Substitutions in a minibinder designed against a SpoIIAA-like protein

Target, a SpoIIAA-like protein from Tropicimonas (possibly one domain of it): MPCPFRIHEDLHLLRVRYEGNVTLEEHRALETNIIAEPAFRVDLMRLSDCSRLTETDLGLTDFMPFLDRLQARVAGVEGRIRWAILAPSDLSYGMAHMWRSLLESSPTFDVRIFSDVEELLEFLDLDRPGMAEMLELDHGPTSA

Starting binder, 63 residues: MSKERRRKLIAELWDEAIEQAKEELKLLKSSGLSDEAVKIKIKKLKQEQKESFAEIFRKLRRQ

A model of the two together, with the target as the first chain:
């Protein structure tokens, strides 16, 4: 299963959902497909939904080349880009923490990790009625 | 253990592993080793990191 994504131009938002076990090949394809989208802009806010991530196959050495390309792409951006990571499980939190640690040297990204959807939406200025459902963040068995 | 304490423990364990991996990568980049030797060491580092993550999660599941 690939990592589904959508660019919400009206929200200035790139949303990615990571499911199951994400391989290096799948992540590279995801990056290529996102950049090829006509609506892609380097300064999009980012939402990484890791709530369905069940295994980790990626580590520091897999992320470093991606980080290099990402930093080059945003080198000219003024201001900060908000990046919200939904990581409610221990696994997803560990992966999200690693990603945030790699980005600490970059002044461009404001990366924050959430287990609560409403707090995530507040950070992105998207805390409106129905937004969790529209962004497919209403994770089934867990109440708010 | 509370969810907050659990997240803090996870972060501390990951910080140790991440910093060790960062230092190893930094030394490897400045090592003067051949491209082939560098590839072998990076593959080993990746496997060690994967094993460390798996061990941490096993310990957390037992609680």

The site on the target is mostly helical, with some adjoining loop residues. One part runs from Asp57 to Met64 and includes Leu60, Thr61 and Asp62. The other runs from Ser89 to Glu104 and includes Asp90, Tyr93, Gly94, His97 and Met98. The binder presents two helices to this surface.

All structures and changes in binding described here are computational predictions, not experimental observations. Each candidate is made from, and compared with, the working design, meaning the best sequence so far. Substitutions always refer to the binder.

1. R6H and Q49A together give a large predicted loss. In the starting binder, Arg6 on helix 1 forms a salt bridge with target Asp90, and Gln49 on helix 2 hydrogen-bonds to the backbone of target Leu60. Histidine is mostly uncharged and alanine has no side-chain amide, so both interactions are plausibly at risk. The candidate cannot be placed reliably on the target, leaving its contacts unknown.

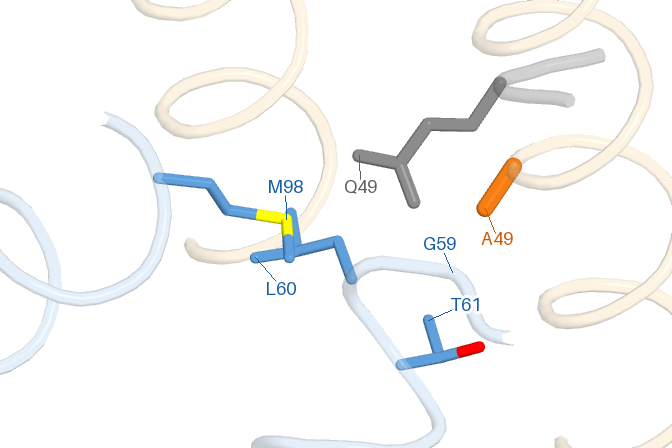
Q49A near target Gly59, Leu60, Thr61 and Met98, with the old side chain in gray, the new one in orange and target residues in blue. Only one of the repeated predictions is pictured each time, with dashes for its possible hydrogen bonds; the discussion ignores those that don't recur across predictions.

2. With W14F, the binder is predicted to bind better. Its Trp14, on helix 1, lies against target Gly94, His97 and Met98 and hydrogen-bonds to the Gly94 backbone. Phenylalanine keeps only the contact with Gly94. The smaller ring may fit more easily over this helix, although the contacts alone do not explain the gain. This becomes the working design.

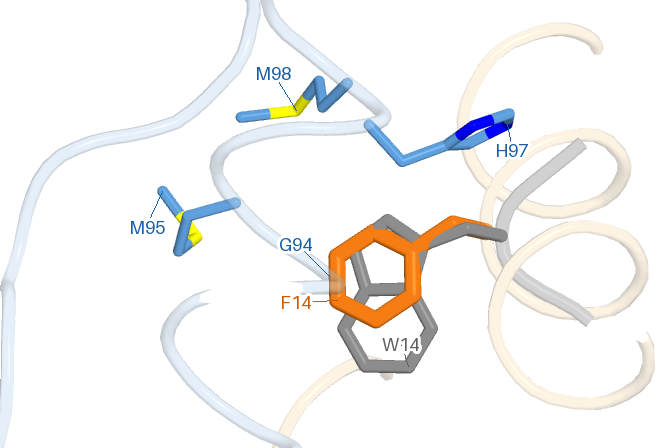
W14F beside target Gly94, Met95, His97 and Met98.

3. Combining A11E, A21G and F57L brings a large predicted gain. On helix 1, Ala11 touches only target His97, whereas glutamate also hydrogen-bonds to target Tyr93 and forms a salt bridge with target Arg100. Binder position 21 still only grazes target Leu60, and Leu57 on helix 2 keeps phenylalanine's contacts with target Asp90 and Leu91. The new charge pair is a plausible contributor, but its effect is not isolated. All three substitutions are carried forward.

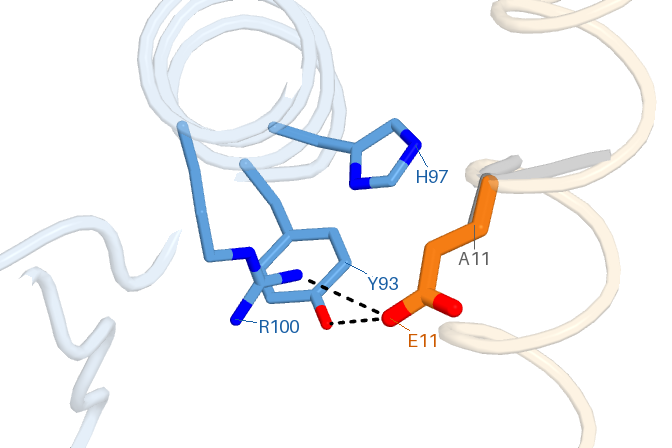
A11E with target Tyr93, His97 and Arg100.

4. Q49S alone is expected to hurt greatly. Binder Gln49 reaches the backbone of target Leu60, but serine makes no such hydrogen bond and hardly meets that residue. Binder Leu25 also loses contact with it. A polar group is evidently not enough here, and glutamine's length probably matters.

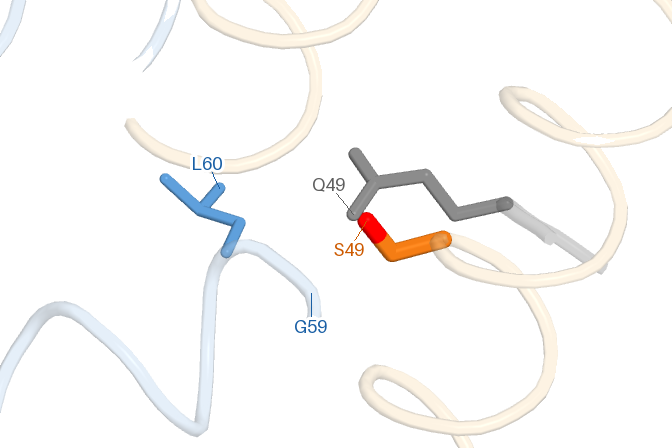
Q49S next to target Gly59 and Leu60.

5. For K46V, the predicted effect is strongly negative. Lys46, on binder helix 2, forms a salt bridge with target Asp62 and a hydrogen bond to the backbone of target Asp57. Valine merely rests against target Thr61, and binder Lys22 and Leu25 come away from target Leu60. This acidic region appears to suit a long, positively charged side chain.

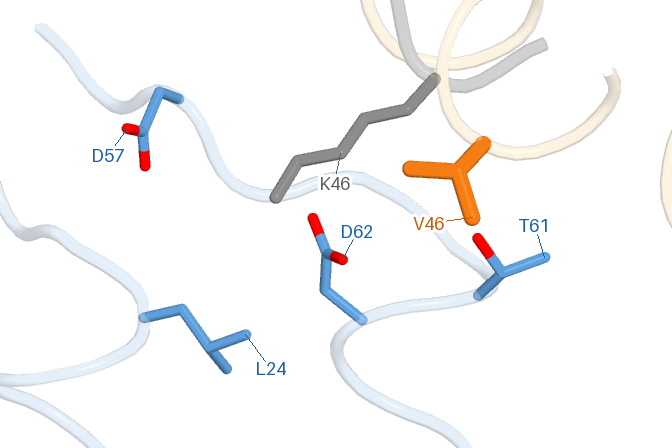
K46V among target Leu24, Asp57, Thr61 and Asp62.

6. The candidate carrying E11D, L57F and L60I is predicted to bind worse. Binder Asp11 hydrogen-bonds to target Tyr93 and His97 but lacks the salt bridge to target Arg100, perhaps because it is a carbon shorter than glutamate. On helix 2, Phe57 meets the same residues as leucine, and binder position 60 stays at the fringe of target Asp90. The missing bridge is the most evident change, though not a proven cause.

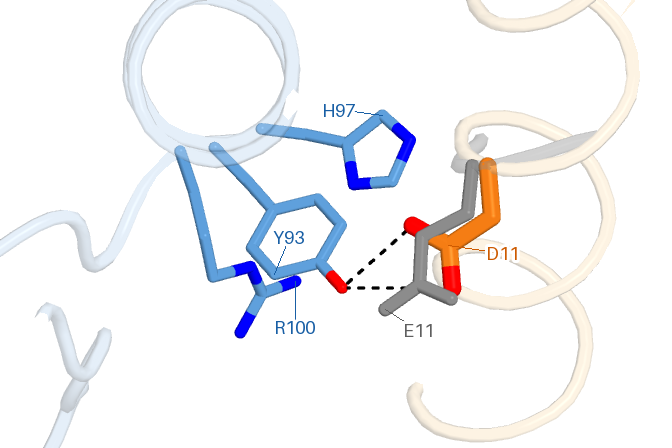
E11D with target Tyr93, His97 and Arg100.

7. Q49G paired with K50R produces a large predicted loss. Binder Gly49 has no side chain to bond with the backbone of target Leu60, and glycine can also destabilize a helix. Binder Arg50 leans on target Asp57, which lysine only brushes, while binder Leu25, Ile42 and Lys46 each lose an interaction. Given candidate 4, removal of the glutamine is the likelier cause.

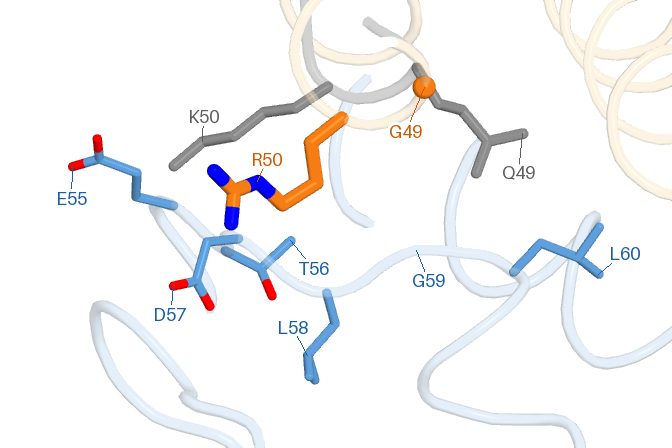
K50R and Q49G along target Glu55 to Leu60.

8. F14Q and I42L leave predicted binding about the same. Binder Gln14 retains phenylalanine's contact with target Gly94, hydrogen-bonds to its backbone and touches target His97. On helix 2, Leu42 largely withdraws from target Thr61. Elsewhere, binder Lys22 and Lys50 gain interactions while Gln49 loses its hydrogen bond, so the changes may offset one another. The working design is unchanged.

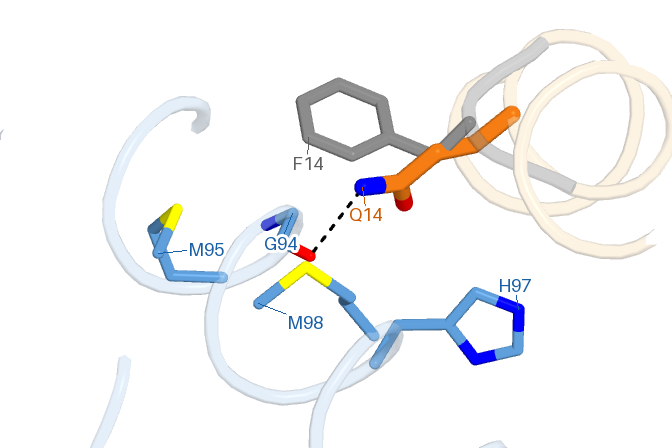
F14Q beside target Gly94, Met95, His97 and Met98.

9. With F14K, I18V and F53V, the binder is predicted to bind much worse. In the working design, binder Phe14, Ile18 and Phe53 together cover target Gly94, Met95 and Met98. Adding a charge and shrinking two hydrophobic side chains could leave this nonpolar patch poorly covered. No dependable binding arrangement emerges, however, so this cannot be checked against contacts.

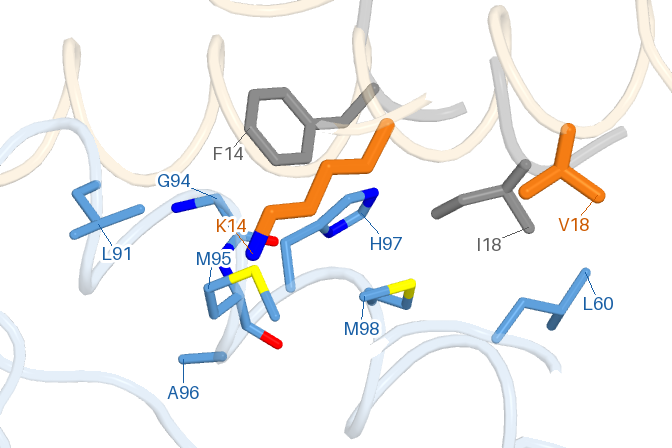
F14K and I18V, laid onto the working design's pose, near target Leu91, Gly94, Met95, His97 and Met98.

10. K46Q together with L57A is expected to hurt considerably. Binder Gln46 hydrogen-bonds to target Thr61 and Asp62, but gives up lysine's salt bridge and its bond to the target Asp57 backbone. Binder Ala57 no longer reaches target Asp90 or Leu91. Either substitution could contribute, and the new neutral hydrogen bonds do not make up the difference.

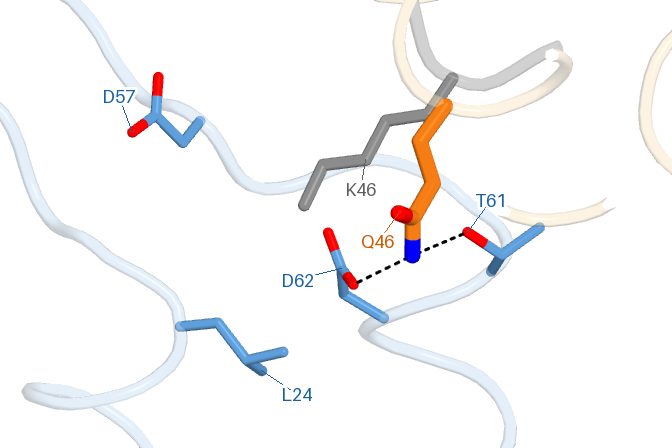
K46Q among target Leu24, Asp57, Thr61 and Asp62.

11. K50R on its own has an essentially neutral predicted effect. Arginine keeps the positive charge on helix 2 and lies against target Asp57, where lysine only skirts target Glu55 to Asp57. This tolerance further points to Q49G as the source of the loss in candidate 7. The working design keeps lysine.

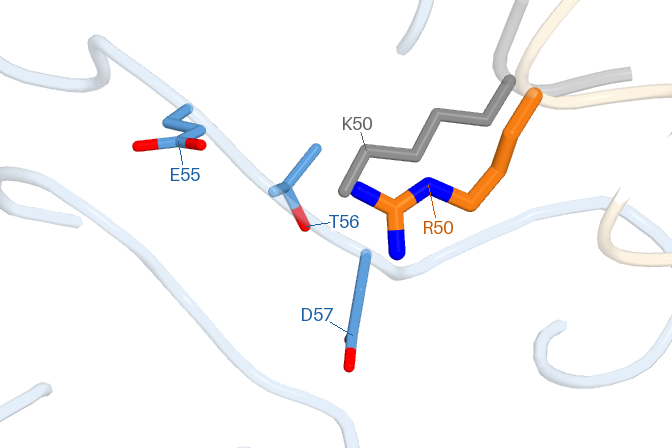
K50R near target Glu55, Thr56 and Asp57.

12. For R6H with E11Q, the predicted effect is negative. Binder His6 replaces the salt bridge to target Asp90 with a hydrogen bond. Binder Gln11 keeps glutamate's contacts with target Tyr93 and His97 but cannot pair by charge with target Arg100. Since both side chains still meet the target, lost charge is a reasonable explanation, though the two effects cannot be separated.

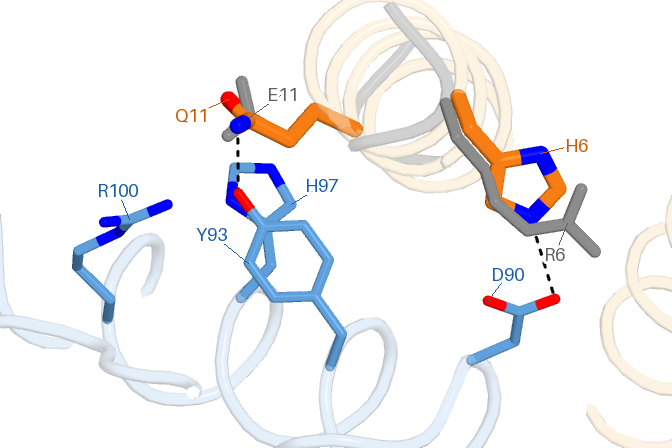
E11Q and R6H with target Asp90, Tyr93, His97 and Arg100.

13. E36A and F53V make little difference to predicted binding. Position 36 on helix 2 has no lasting contact with the target in either form. Binder Val53 gives up phenylalanine's contacts with target Met95 and Met98, but binder Phe14 now touches Met98 and may compensate. F53V alone is therefore unlikely to explain candidate 9. Neither substitution is kept.

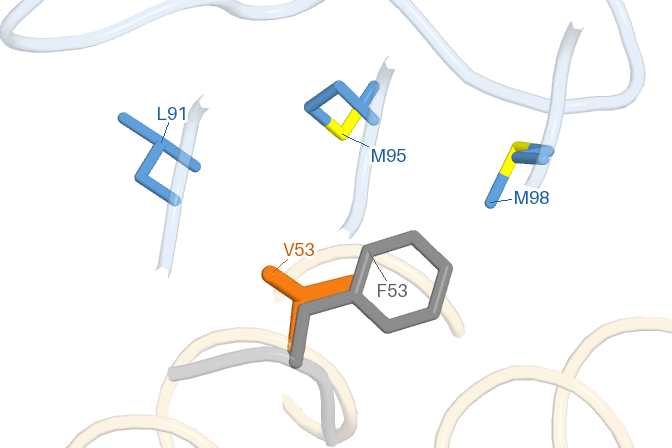
F53V near target Leu91, Met95 and Met98.

14. L45F results in a predicted loss. Both side chains, on binder helix 2, sit against target Thr61, so the larger ring finds no new partner. Binder Lys22 meanwhile loses contact with target Leu60. The added bulk may disturb the local fit, but the contacts give little further explanation.

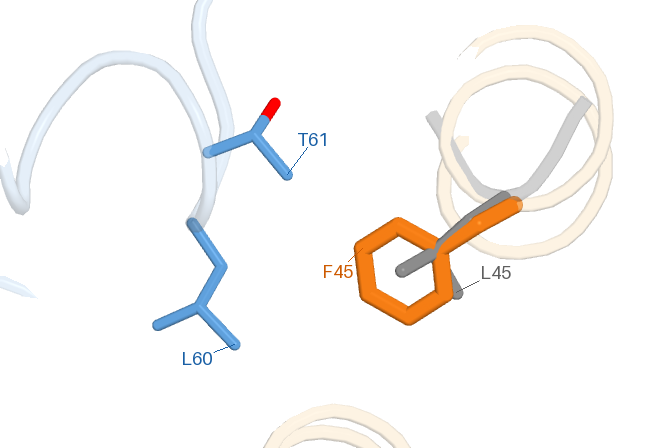
L45F beside target Leu60 and Thr61.

15. R7T combined with I10R is expected to help. On helix 1, Arg10 preserves isoleucine's contacts with target Asp90 and Tyr93 and adds a salt bridge to Asp90. Binder Thr7 gives up arginine's contacts with target Tyr93 and Ser115. Along the same helix, Phe14 replaces Glu11 against target Tyr93, and Glu19 gains a hydrogen bond to target Ser101. The added charge pair may drive the gain, although the substitutions are only assessed together. Both enter the working design.

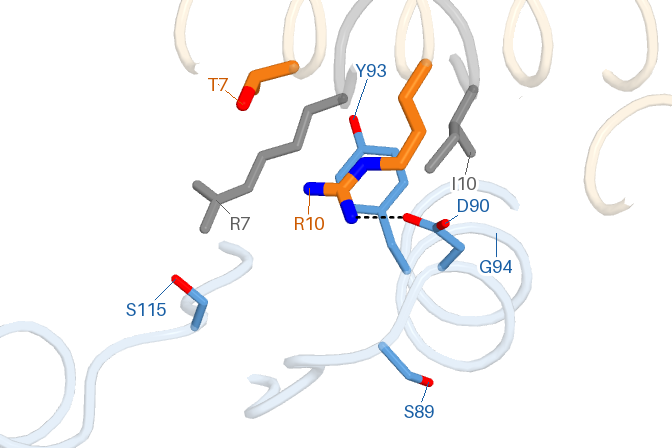
I10R and R7T near target Ser89, Asp90, Tyr93, Gly94 and Ser115.

16. The predicted effect of K22N with L60H is strongly negative. In the working design, Lys22 on helix 1 touches target Leu60, hydrogen-bonds to target Ser101 and forms a salt bridge with target Glu104. Short, neutral asparagine is unlikely to do all this. The binder's own Leu60 rests on target Asp90, so histidine could also matter. The candidate's position on the target is too uncertain to assign contacts.

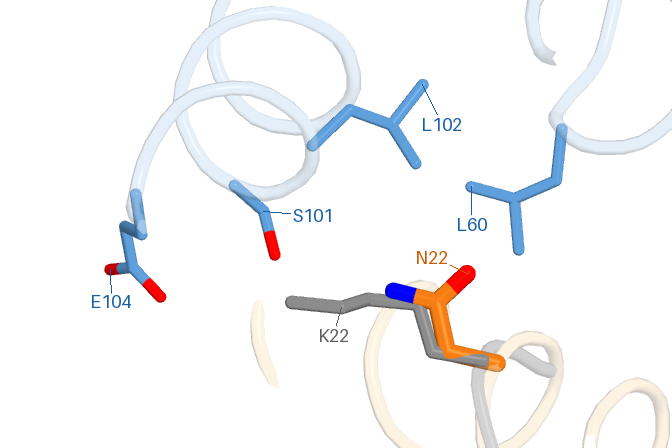
K22N, laid onto the working design's pose, with target Leu60, Ser101, Leu102 and Glu104.

17. A candidate with T7R, K46V and Q49S is predicted to bind far worse. The restored binder Arg7 finds no stable partner. Binder Val46 and Ser49 lose the salt bridge to target Asp62 and the backbone hydrogen bonds to target Asp57 and Leu60. The result agrees with candidates 4 and 5, which isolate these two substitutions.

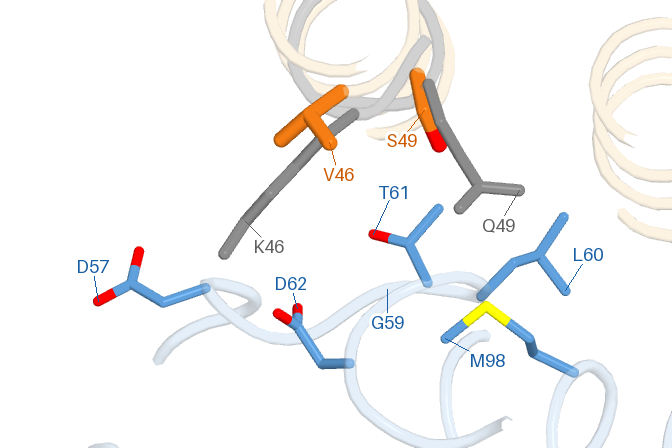
K46V and Q49S near target Asp57, Gly59, Leu60, Thr61 and Asp62.

18. R10M, F53N and L57V lead to a large predicted loss. Binder Met10 still touches target Asp90 and Tyr93, but without the salt bridge. Binder Asn53 disengages from target Gly94, Met95 and Met98, and binder Val57 from target Asp90 and Leu91. Lost charge and lost hydrophobic contact may both contribute.

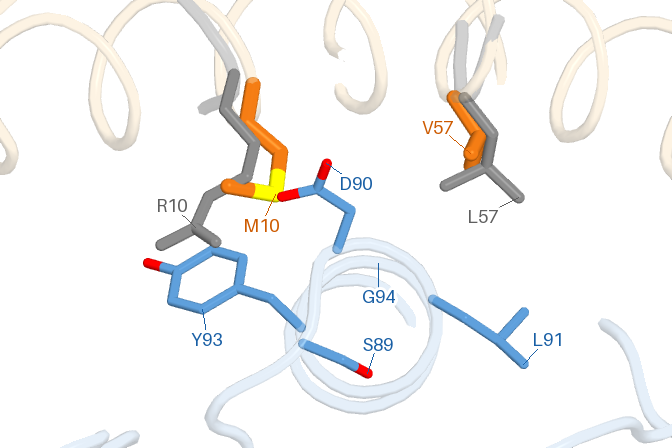
R10M and L57V near target Ser89, Asp90, Leu91, Tyr93 and Gly94.

19. Together, R6H, L25S and K46N are expected to hurt greatly. Binder His6 leaves target Asp90, and Ser25 on helix 1 loses leucine's contact with target Met64. Binder Asn46 hydrogen-bonds to target Thr61 and the Leu60 backbone but cannot form the salt bridge to Asp62. The binder shifts, and its Arg10 also separates from target Asp90. No single substitution can be held responsible.

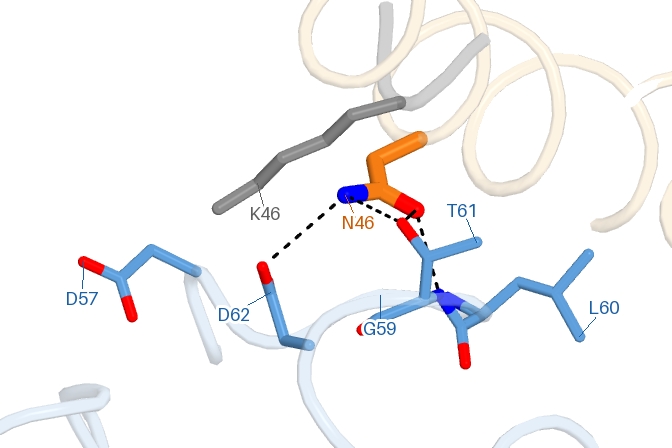
K46N near target Asp57, Gly59, Leu60, Thr61 and Asp62.

The best design overall is candidate 15, which carries R7T, I10R, A11E, W14F, A21G and F57L. It is predicted to bind far better than the starting binder, and its interface is modelled with confidence.

Final binder: MSKERRTKLREELFDEAIEQGKEELKLLKSSGLSDEAVKIKIKKLKQEQKESFAEILRKLRRQ

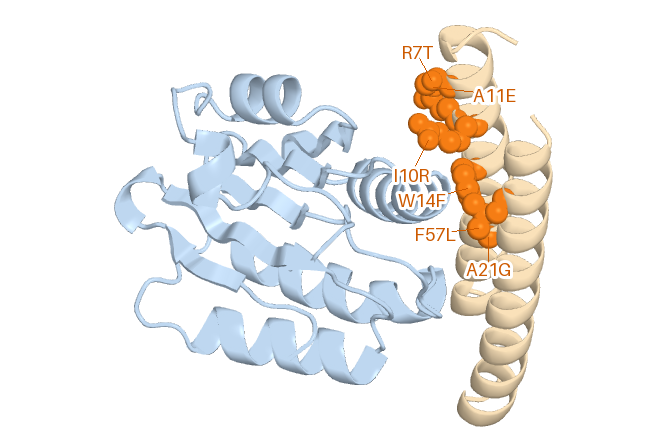
The final complex, with the target in pale blue, the binder in pale orange and side chains that differ from the start as orange spheres.

The predictions favor long side chains on helix 2 that reach the target's Asp57 to Asp62 segment. The clearest cases are binder Lys46, which pairs with target Asp62, and binder Gln49, which bonds to the backbone of target Leu60. Every candidate replacing either shows a large predicted loss. On helix 1, the predictions favor positive charge at positions 6 and 10, facing target Asp90, and at 22, facing target Glu104, though this evidence comes from combined substitutions. Glutamate at binder position 11 also appears preferable to aspartate or glutamine, but it is not among the final design's main contacts.

Between these charges, the predictions favor moderately sized hydrophobic side chains. Binder Phe14, Ile18, Phe53 and Leu57 cover the target from Leu91 to Met98, while binder Leu25, Ile42 and Leu45 meet target Thr61 and Met64. There is some latitude, as candidates with binder Gln14, Arg50 or Val53 show little predicted change. The changes to avoid are neutralizing the salt bridges, shortening Gln49, shrinking several hydrophobic residues at once, and adding bulk such as tryptophan at 14 or phenylalanine at 45.